A binder for this site has to cover a strip of leucines, isoleucines and aromatic rings, spread over helices and a loop, while accommodating the charged side chains along its edges. The target is a DUF6998 domain-containing protein from Flavobacteriaceae, and the binder is a 74-residue minibinder. All structures and binding effects here are model predictions, and experiments might show something different.

Target: MKEIQELLDITASLKERYKGKLDFSLDGRLVGDIGEALVSEKFDIELYGKNEHRYDGFHRPTNKKVQIKASMAYNFSYPHNIDLEHFIAVHLEPDGTLEVLYNGPGEYINKFLKDNNRKSYRDIWTTITANHLRELDRKLKHSDRLPEKA

Starting binder: MELTEKEFEELKKDIEKLVKIAISSNRGDIAEFVAKIIKQIKNKEHRKALVEVFKENFDDAIVERFKDELKELE

Each round mutates the parent sequence, meaning the best binder so far.

## Round 1

The binder's Ile21, in helix 1, rests against target Glu3, Glu6 and Leu7. In helix 2, Ile30 meets target Leu7, and Gln40 hydrogen-bonds to the backbone of target Asp23. After I21K, I30M and Q40S, is the binder predicted to attach better?

Result: No, far less well, with no reliable placement. Lysine might seem suited to the glutamates, but nonpolar cover for Leu7 may matter more. The three effects cannot be separated.

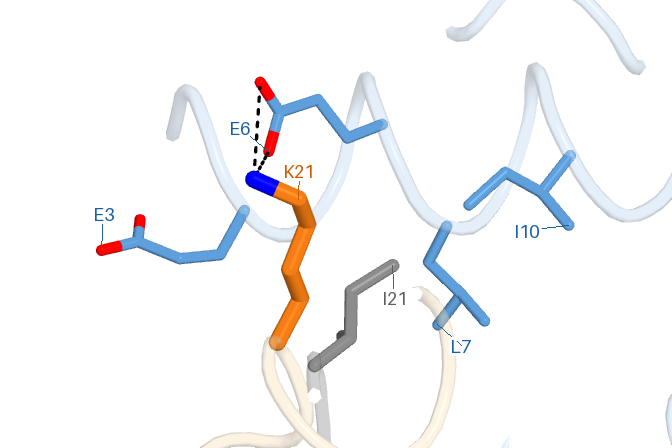
I21K near target Glu3, Glu6, Leu7 and Ile10, with the old side chain gray, the new one orange and the target blue. Only one of the repeated predictions is pictured each time, with dashes for its possible hydrogen bonds; the text follows the consensus of the predictions, so the two can differ.

## Round 2

I21D and Q40A alter two of the same contacts, and S24G removes a side chain grazing target Glu3. In what direction, if any, would they move predicted binding?

Result: Sharply downward, leaving the pose uncertain. Aspartate could repel the target's glutamates, glycine could loosen the helix, and alanine cannot make Gln40's hydrogen bond.

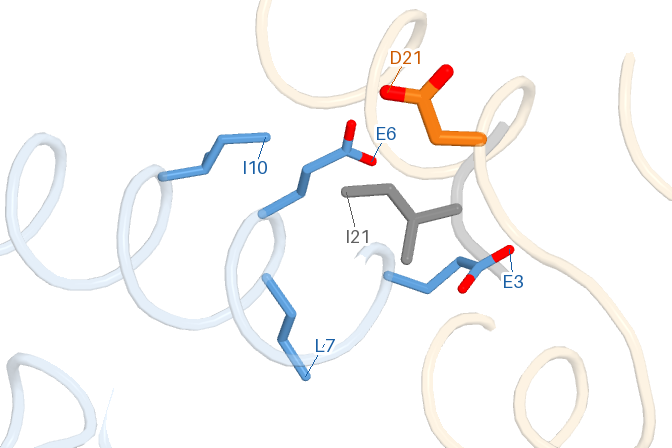
I21D overlaid on the parent's pose, near target Glu3, Glu6, Leu7 and Ile10.

## Round 3

Binder Asp14 touches target Leu14 and forms a salt bridge with target Arg17. Binder Glu32 brushes target Arg29, and Ile41 meets target Leu22. How is modelled binding affected by D14V, E32D and I41F?

Result: It isn't, really, and the parent stays. Val14 and Phe41 keep the leucine contacts, while Asp32 has no lasting partner. The salt bridge and backbone hydrogen bonds to target Tyr18 disappear, so they may be dispensable, or offset by binder Phe33 reaching target Thr11.

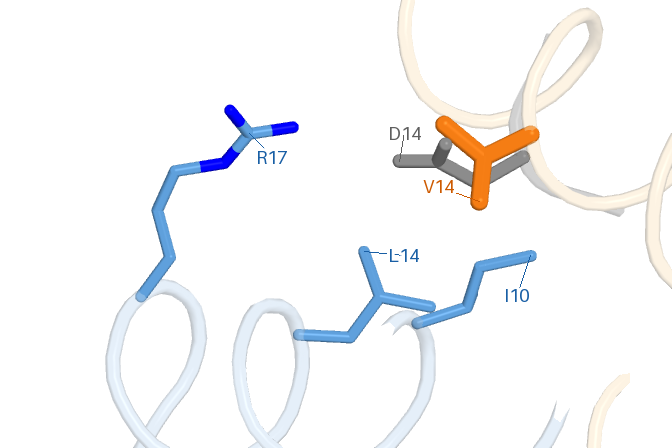
D14V near target Ile10, Leu14 and Arg17.

## Round 4

I21L changes only the branching of the side chain facing target Glu3, Glu6 and Leu7. How would it change the computed interaction?

Result: It would strengthen it, and I21L is carried forward. Leu21 touches the two glutamates, while binder Leu18 picks up target Leu7. Other contacts come and go, so leucine's shape and greater helix preference may help by reseating helix 1.

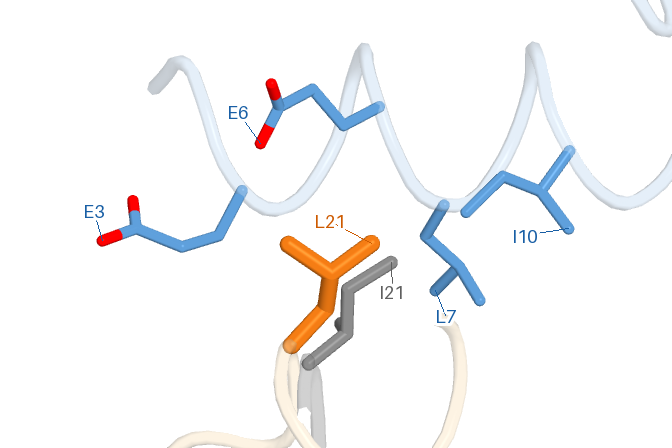
I21L near target Glu3, Glu6, Leu7 and Ile10.

## Round 5

Binder Ser25 skims target Asp33, while the loop residues Arg27 and Gly28 have no consistent partner in this parent. After S25A, R27L and G28D, is the binder expected to attach better?

Result: Yes, and all three join the parent sequence. Leu27 settles against target Asp33 and Ile34, Ala25 grazes target Glu3 and Ile4, and Asp28 just reaches target Lys50. Extending the nonpolar interface to Ile34 is a plausible reason, though no mutation is tested alone.

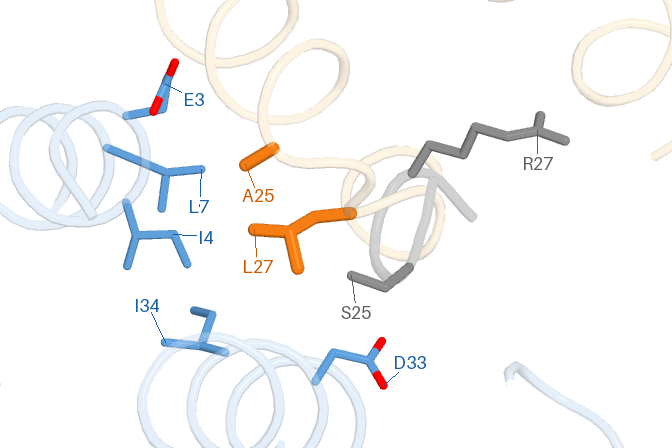
R27L and S25A near target Glu3, Ile4, Leu7, Asp33 and Ile34, with the old binder overlaid on the new pose.

## Round 6

Binder Glu7 pairs with target Lys21 and makes a backbone hydrogen bond with target Tyr18. Leu27 covers target Asp33 and Ile34, and Lys36 brushes target Ser25. Which way, if any, would E7Q, L27I and K36R move predicted binding?

Result: Steeply downward, with no dependable pose. Glutamine gives up the salt bridge and isoleucine may fit the loop poorly, but the cause is unresolved.

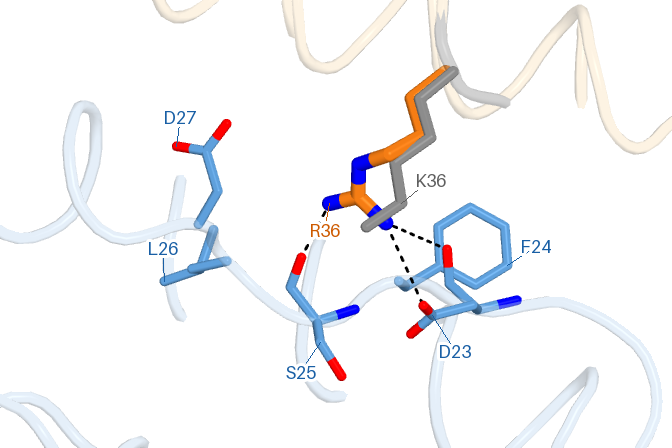
K36R near target Asp23, Phe24, Ser25, Leu26 and Asp27.

## Round 7

The binder's Phe33, in helix 2, nestles among target Phe24, Leu26 and Leu30. Its Ala22 grazes target Leu7, and Ile41 meets target Leu22. How is modelled binding affected by A22S, F33M and I41V?

Result: Very negatively, and the model cannot place the binder with confidence. Flexible methionine may fill the hollow less well than a flat ring, though the other mutations could contribute.

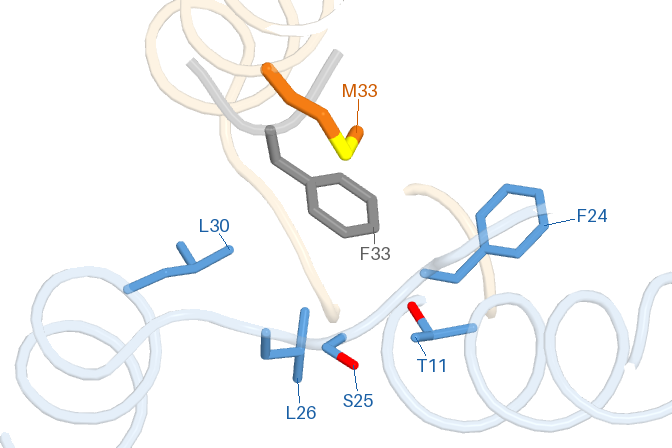
F33M overlaid on the parent's pose, near target Thr11, Phe24, Ser25, Leu26 and Leu30.

## Round 8

Binder Glu10 lightly touches target Arg17 and Tyr18, Leu11 lies against target Tyr18 and Phe24, and Phe33 occupies its hollow. How would E10R, L11K and F33Q change the computed interaction?

Result: They would weaken it greatly, leaving no clear arrangement. Two nonpolar contacts turn polar, which probably makes them costly to bury, and Arg10 may repel the target's arginine.

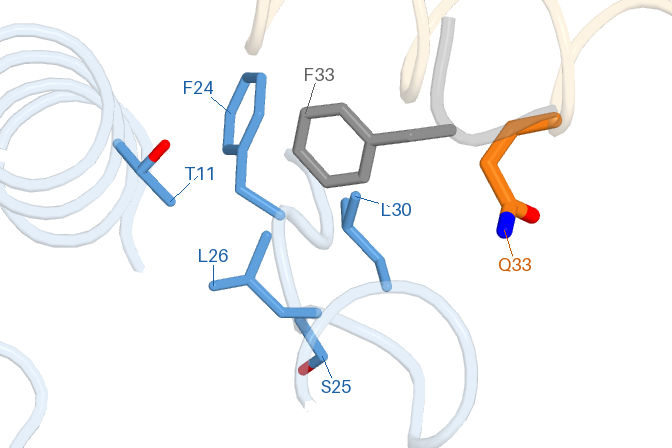
F33Q overlaid on the parent's pose, near target Thr11, Phe24, Ser25, Leu26 and Leu30.

## Round 9

Binder Leu18 contacts target Ile10, Lys36 skims target Ser25, and Ile37 leans on target Phe24. After L18M, K36F and I37V, is the binder predicted to attach better?

Result: No, about as before, so the parent is kept. Met18 spans target Leu7, Ile10 and Thr11, Phe36 reaches target Asp23, and Val37 retains Phe24. These positions seem to tolerate nonpolar substitutes, but extra contacts bring no evident gain.

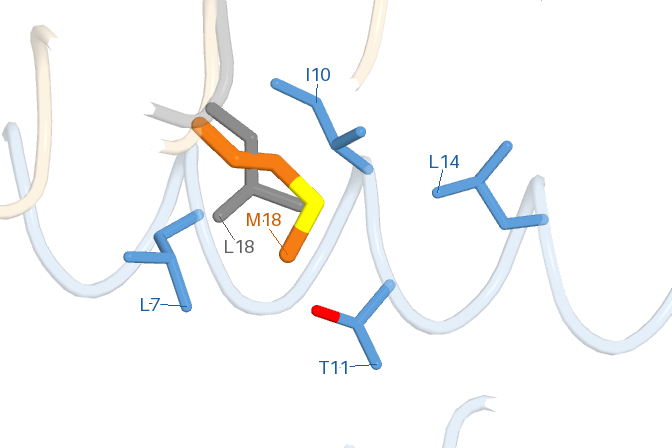
L18M near target Leu7, Ile10, Thr11 and Leu14.

## Round 10

In the binder's loop, Leu27 covers target Asp33 and Ile34, and Asp29 touches target Arg29 while sitting near the like-charged Asp33. Binder Ile41 meets target Leu22. In what direction, if any, would L27G, D29P and I41L move expected binding?

Result: Far downward, with no trustworthy pose. Glycine removes a nonpolar contact and proline restricts the backbone, so together they may reshape the loop.

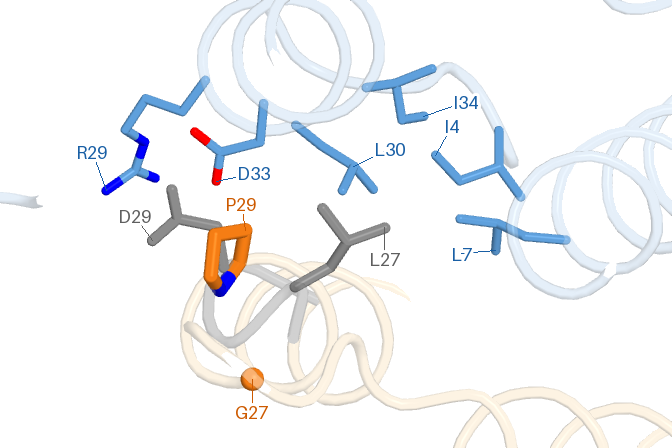
D29P and L27G near target Ile4, Leu7, Arg29, Leu30, Asp33 and Ile34.

## Round 11

L21I and D28G restore starting residues, replacing a leucine against target Glu3, Glu6 and Leu7 and an aspartate grazing target Lys50. F33L alters the residue among target Phe24, Leu26 and Leu30. How is predicted binding affected?

Result: Very negatively, and the placement becomes doubtful. The starting binder docks with Ile21 and Gly28, which casts suspicion on the lost ring, although undoing I21L probably costs something too.

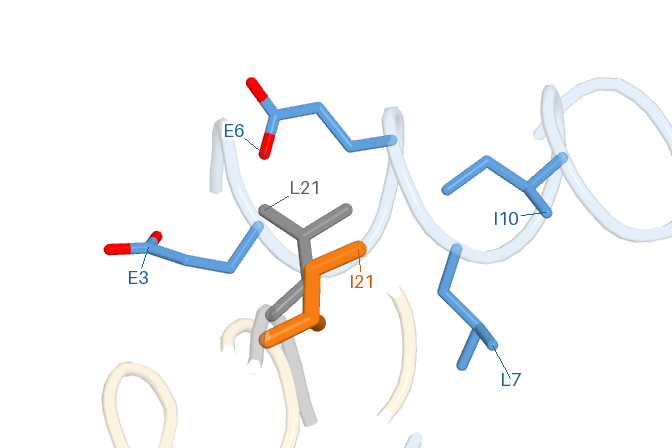
L21I near target Glu3, Glu6, Leu7 and Ile10.

## Round 12

Binder Asp29 sits by target Arg29 and Asp33, while Phe33 and Ile37 share target Phe24. How would D29Y, F33Y and I37N change the modelled interaction?

Result: They would weaken it severely, and no convincing complex emerges. Tyr33 keeps a ring but, like Asn37, brings a polar group to a greasy surface. Bulky Tyr29 could also crowd the loop.

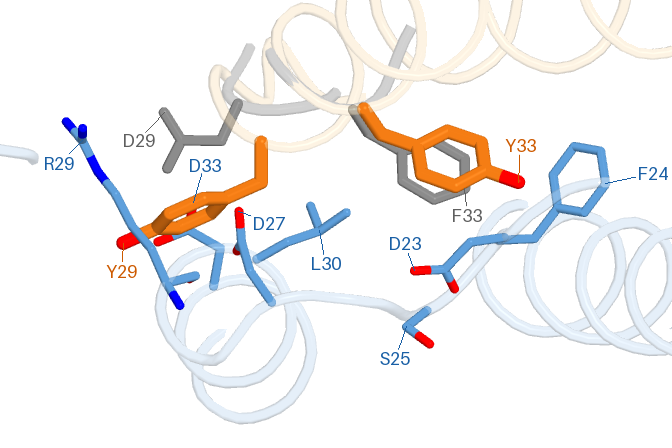
F33Y and D29Y overlaid on the parent's pose, near target Asp23, Phe24, Ser25, Asp27, Arg29, Leu30 and Asp33.

## Round 13

Binder Met1 touches target Lys21, Asp14 contacts target Leu14 and pairs with target Arg17, and Lys17 lies along target Ile10. After M1S, D14A and K17R, is the binder predicted to attach better?

Result: Yes, and all three are kept. The binder's new Arg17 retains Ile10 and adds a salt bridge to target Glu6. Ala14 touches Leu14 without pressing a charge against it, and Ser1 only brushes Lys21. Since the round with Val14 brings no gain, removing that charge may not be the whole explanation.

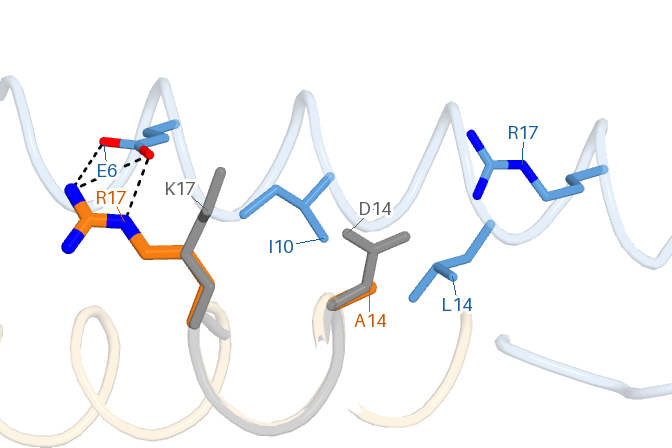
D14A and K17R near target Glu6, Ile10, Leu14 and Arg17.

## Round 14

Three leucines line binder helix 1: Leu11 against target Tyr18 and Phe24, Leu18 against Leu7 and Ile10, and Leu21 against Glu3, Glu6 and Leu7. Which way, if any, would L11N, L18M and L21R move computed binding?

Result: Strongly downward, with no settled pose. Met18 is tolerated in round 9, so the polar residues at 11 and 21 are the likelier causes.

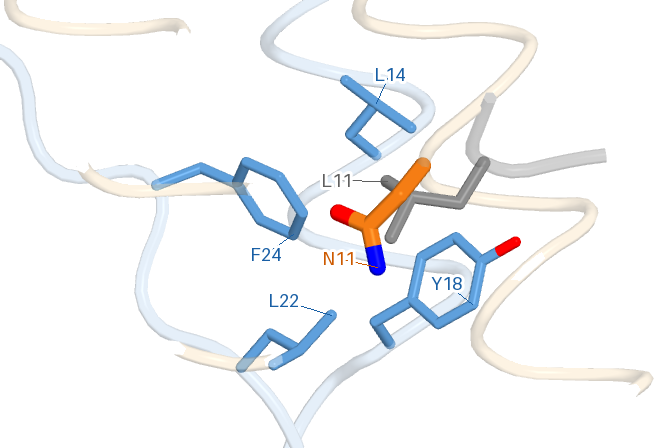
L11N overlaid on the parent's pose, near target Leu14, Tyr18, Leu22 and Phe24.

## Round 15

Binder Phe33 still touches target Phe24, Leu26 and Leu30. How is predicted binding affected by F33I alone?

Result: Negatively, so Phe33 stays. Ile33 keeps both leucines but misses Phe24, and binder Ser24 and Asp29 lose hydrogen bonds to the target. Being nonpolar is apparently not enough here, and the ring's reach seems to matter.

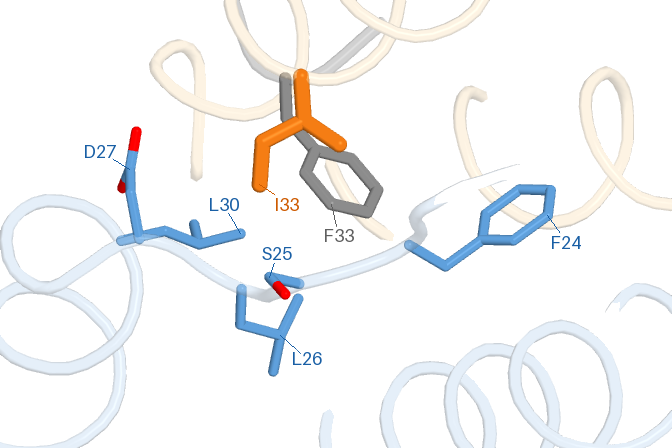
F33I near target Phe24, Ser25, Leu26, Asp27 and Leu30.

## Round 16

Binder Glu10 now pairs with target Arg17, Ala14 touches target Leu14, and the binder's own Arg17 pairs with target Glu6 beside Ile10. How would E10S, A14G and R17Y change the expected interaction?

Result: They would weaken it greatly, leaving the docking uncertain. Neither salt bridge can survive these mutations, and glycine probably destabilizes helix 1.

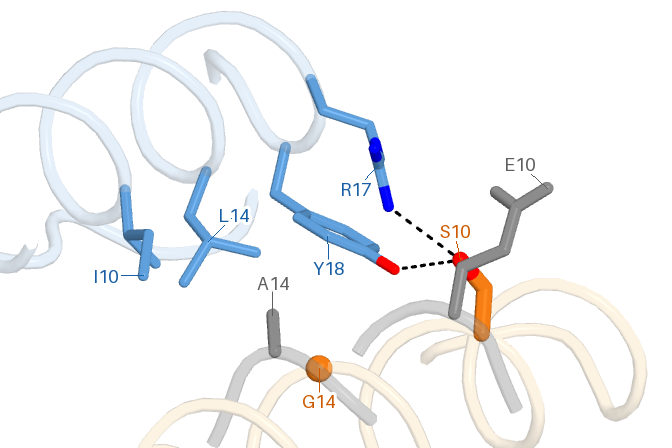
E10S and A14G near target Ile10, Leu14, Arg17 and Tyr18.

## What the target favors

The best design comes from round 13 and carries M1S, D14A, K17R, I21L, S25A, R27L and G28D. It is predicted to bind far better than the starting binder, with a confidently modelled interface.

Final binder: SELTEKEFEELKKAIERLVKLAISANLDDIAEFVAKIIKQIKNKEHRKALVEVFKENFDDAIVERFKDELKELE

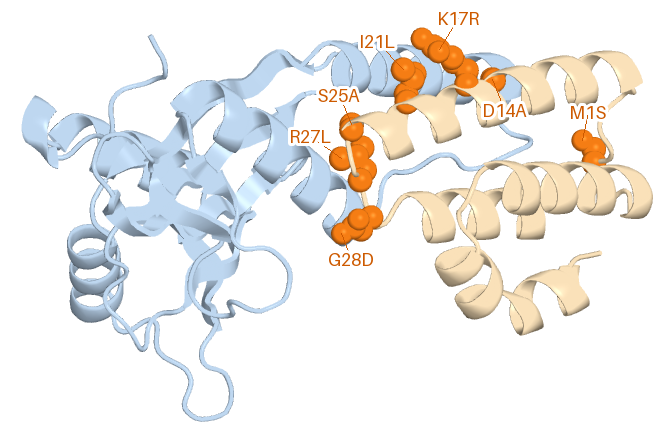
The final complex, with the target pale blue, the binder pale orange and side chains that differ from the start as orange spheres.

The predictions favor a continuous nonpolar face. On binder helix 1, that means leucines at 11, 18 and 21, covering the target from Tyr18 and Phe24 to Leu7, with alanine at 14 against target Leu14. Binder Leu27 extends the face to target Ile34, Phe33 spans target Phe24, Leu26 and Leu30, and nonpolar residues at 37 and 41 meet target Phe24 and Leu22. Only Leu21 and Phe33 have support from single mutations.

Around the rim, the favored design matches charges: binder Glu7 with target Lys21, Glu10 with target Arg17, Arg17 with target Glu6, Asp29 with target Arg29, and Lys36 with target Asp27. Its Gln40 also hydrogen-bonds to the target's Asp23 backbone.

The predictions argue against replacing Phe33 and, less directly because those mutations come in groups, against polar or charged residues at binder positions 11, 21 and 37, glycine in helix 1, and glycine at 27 combined with proline at 29.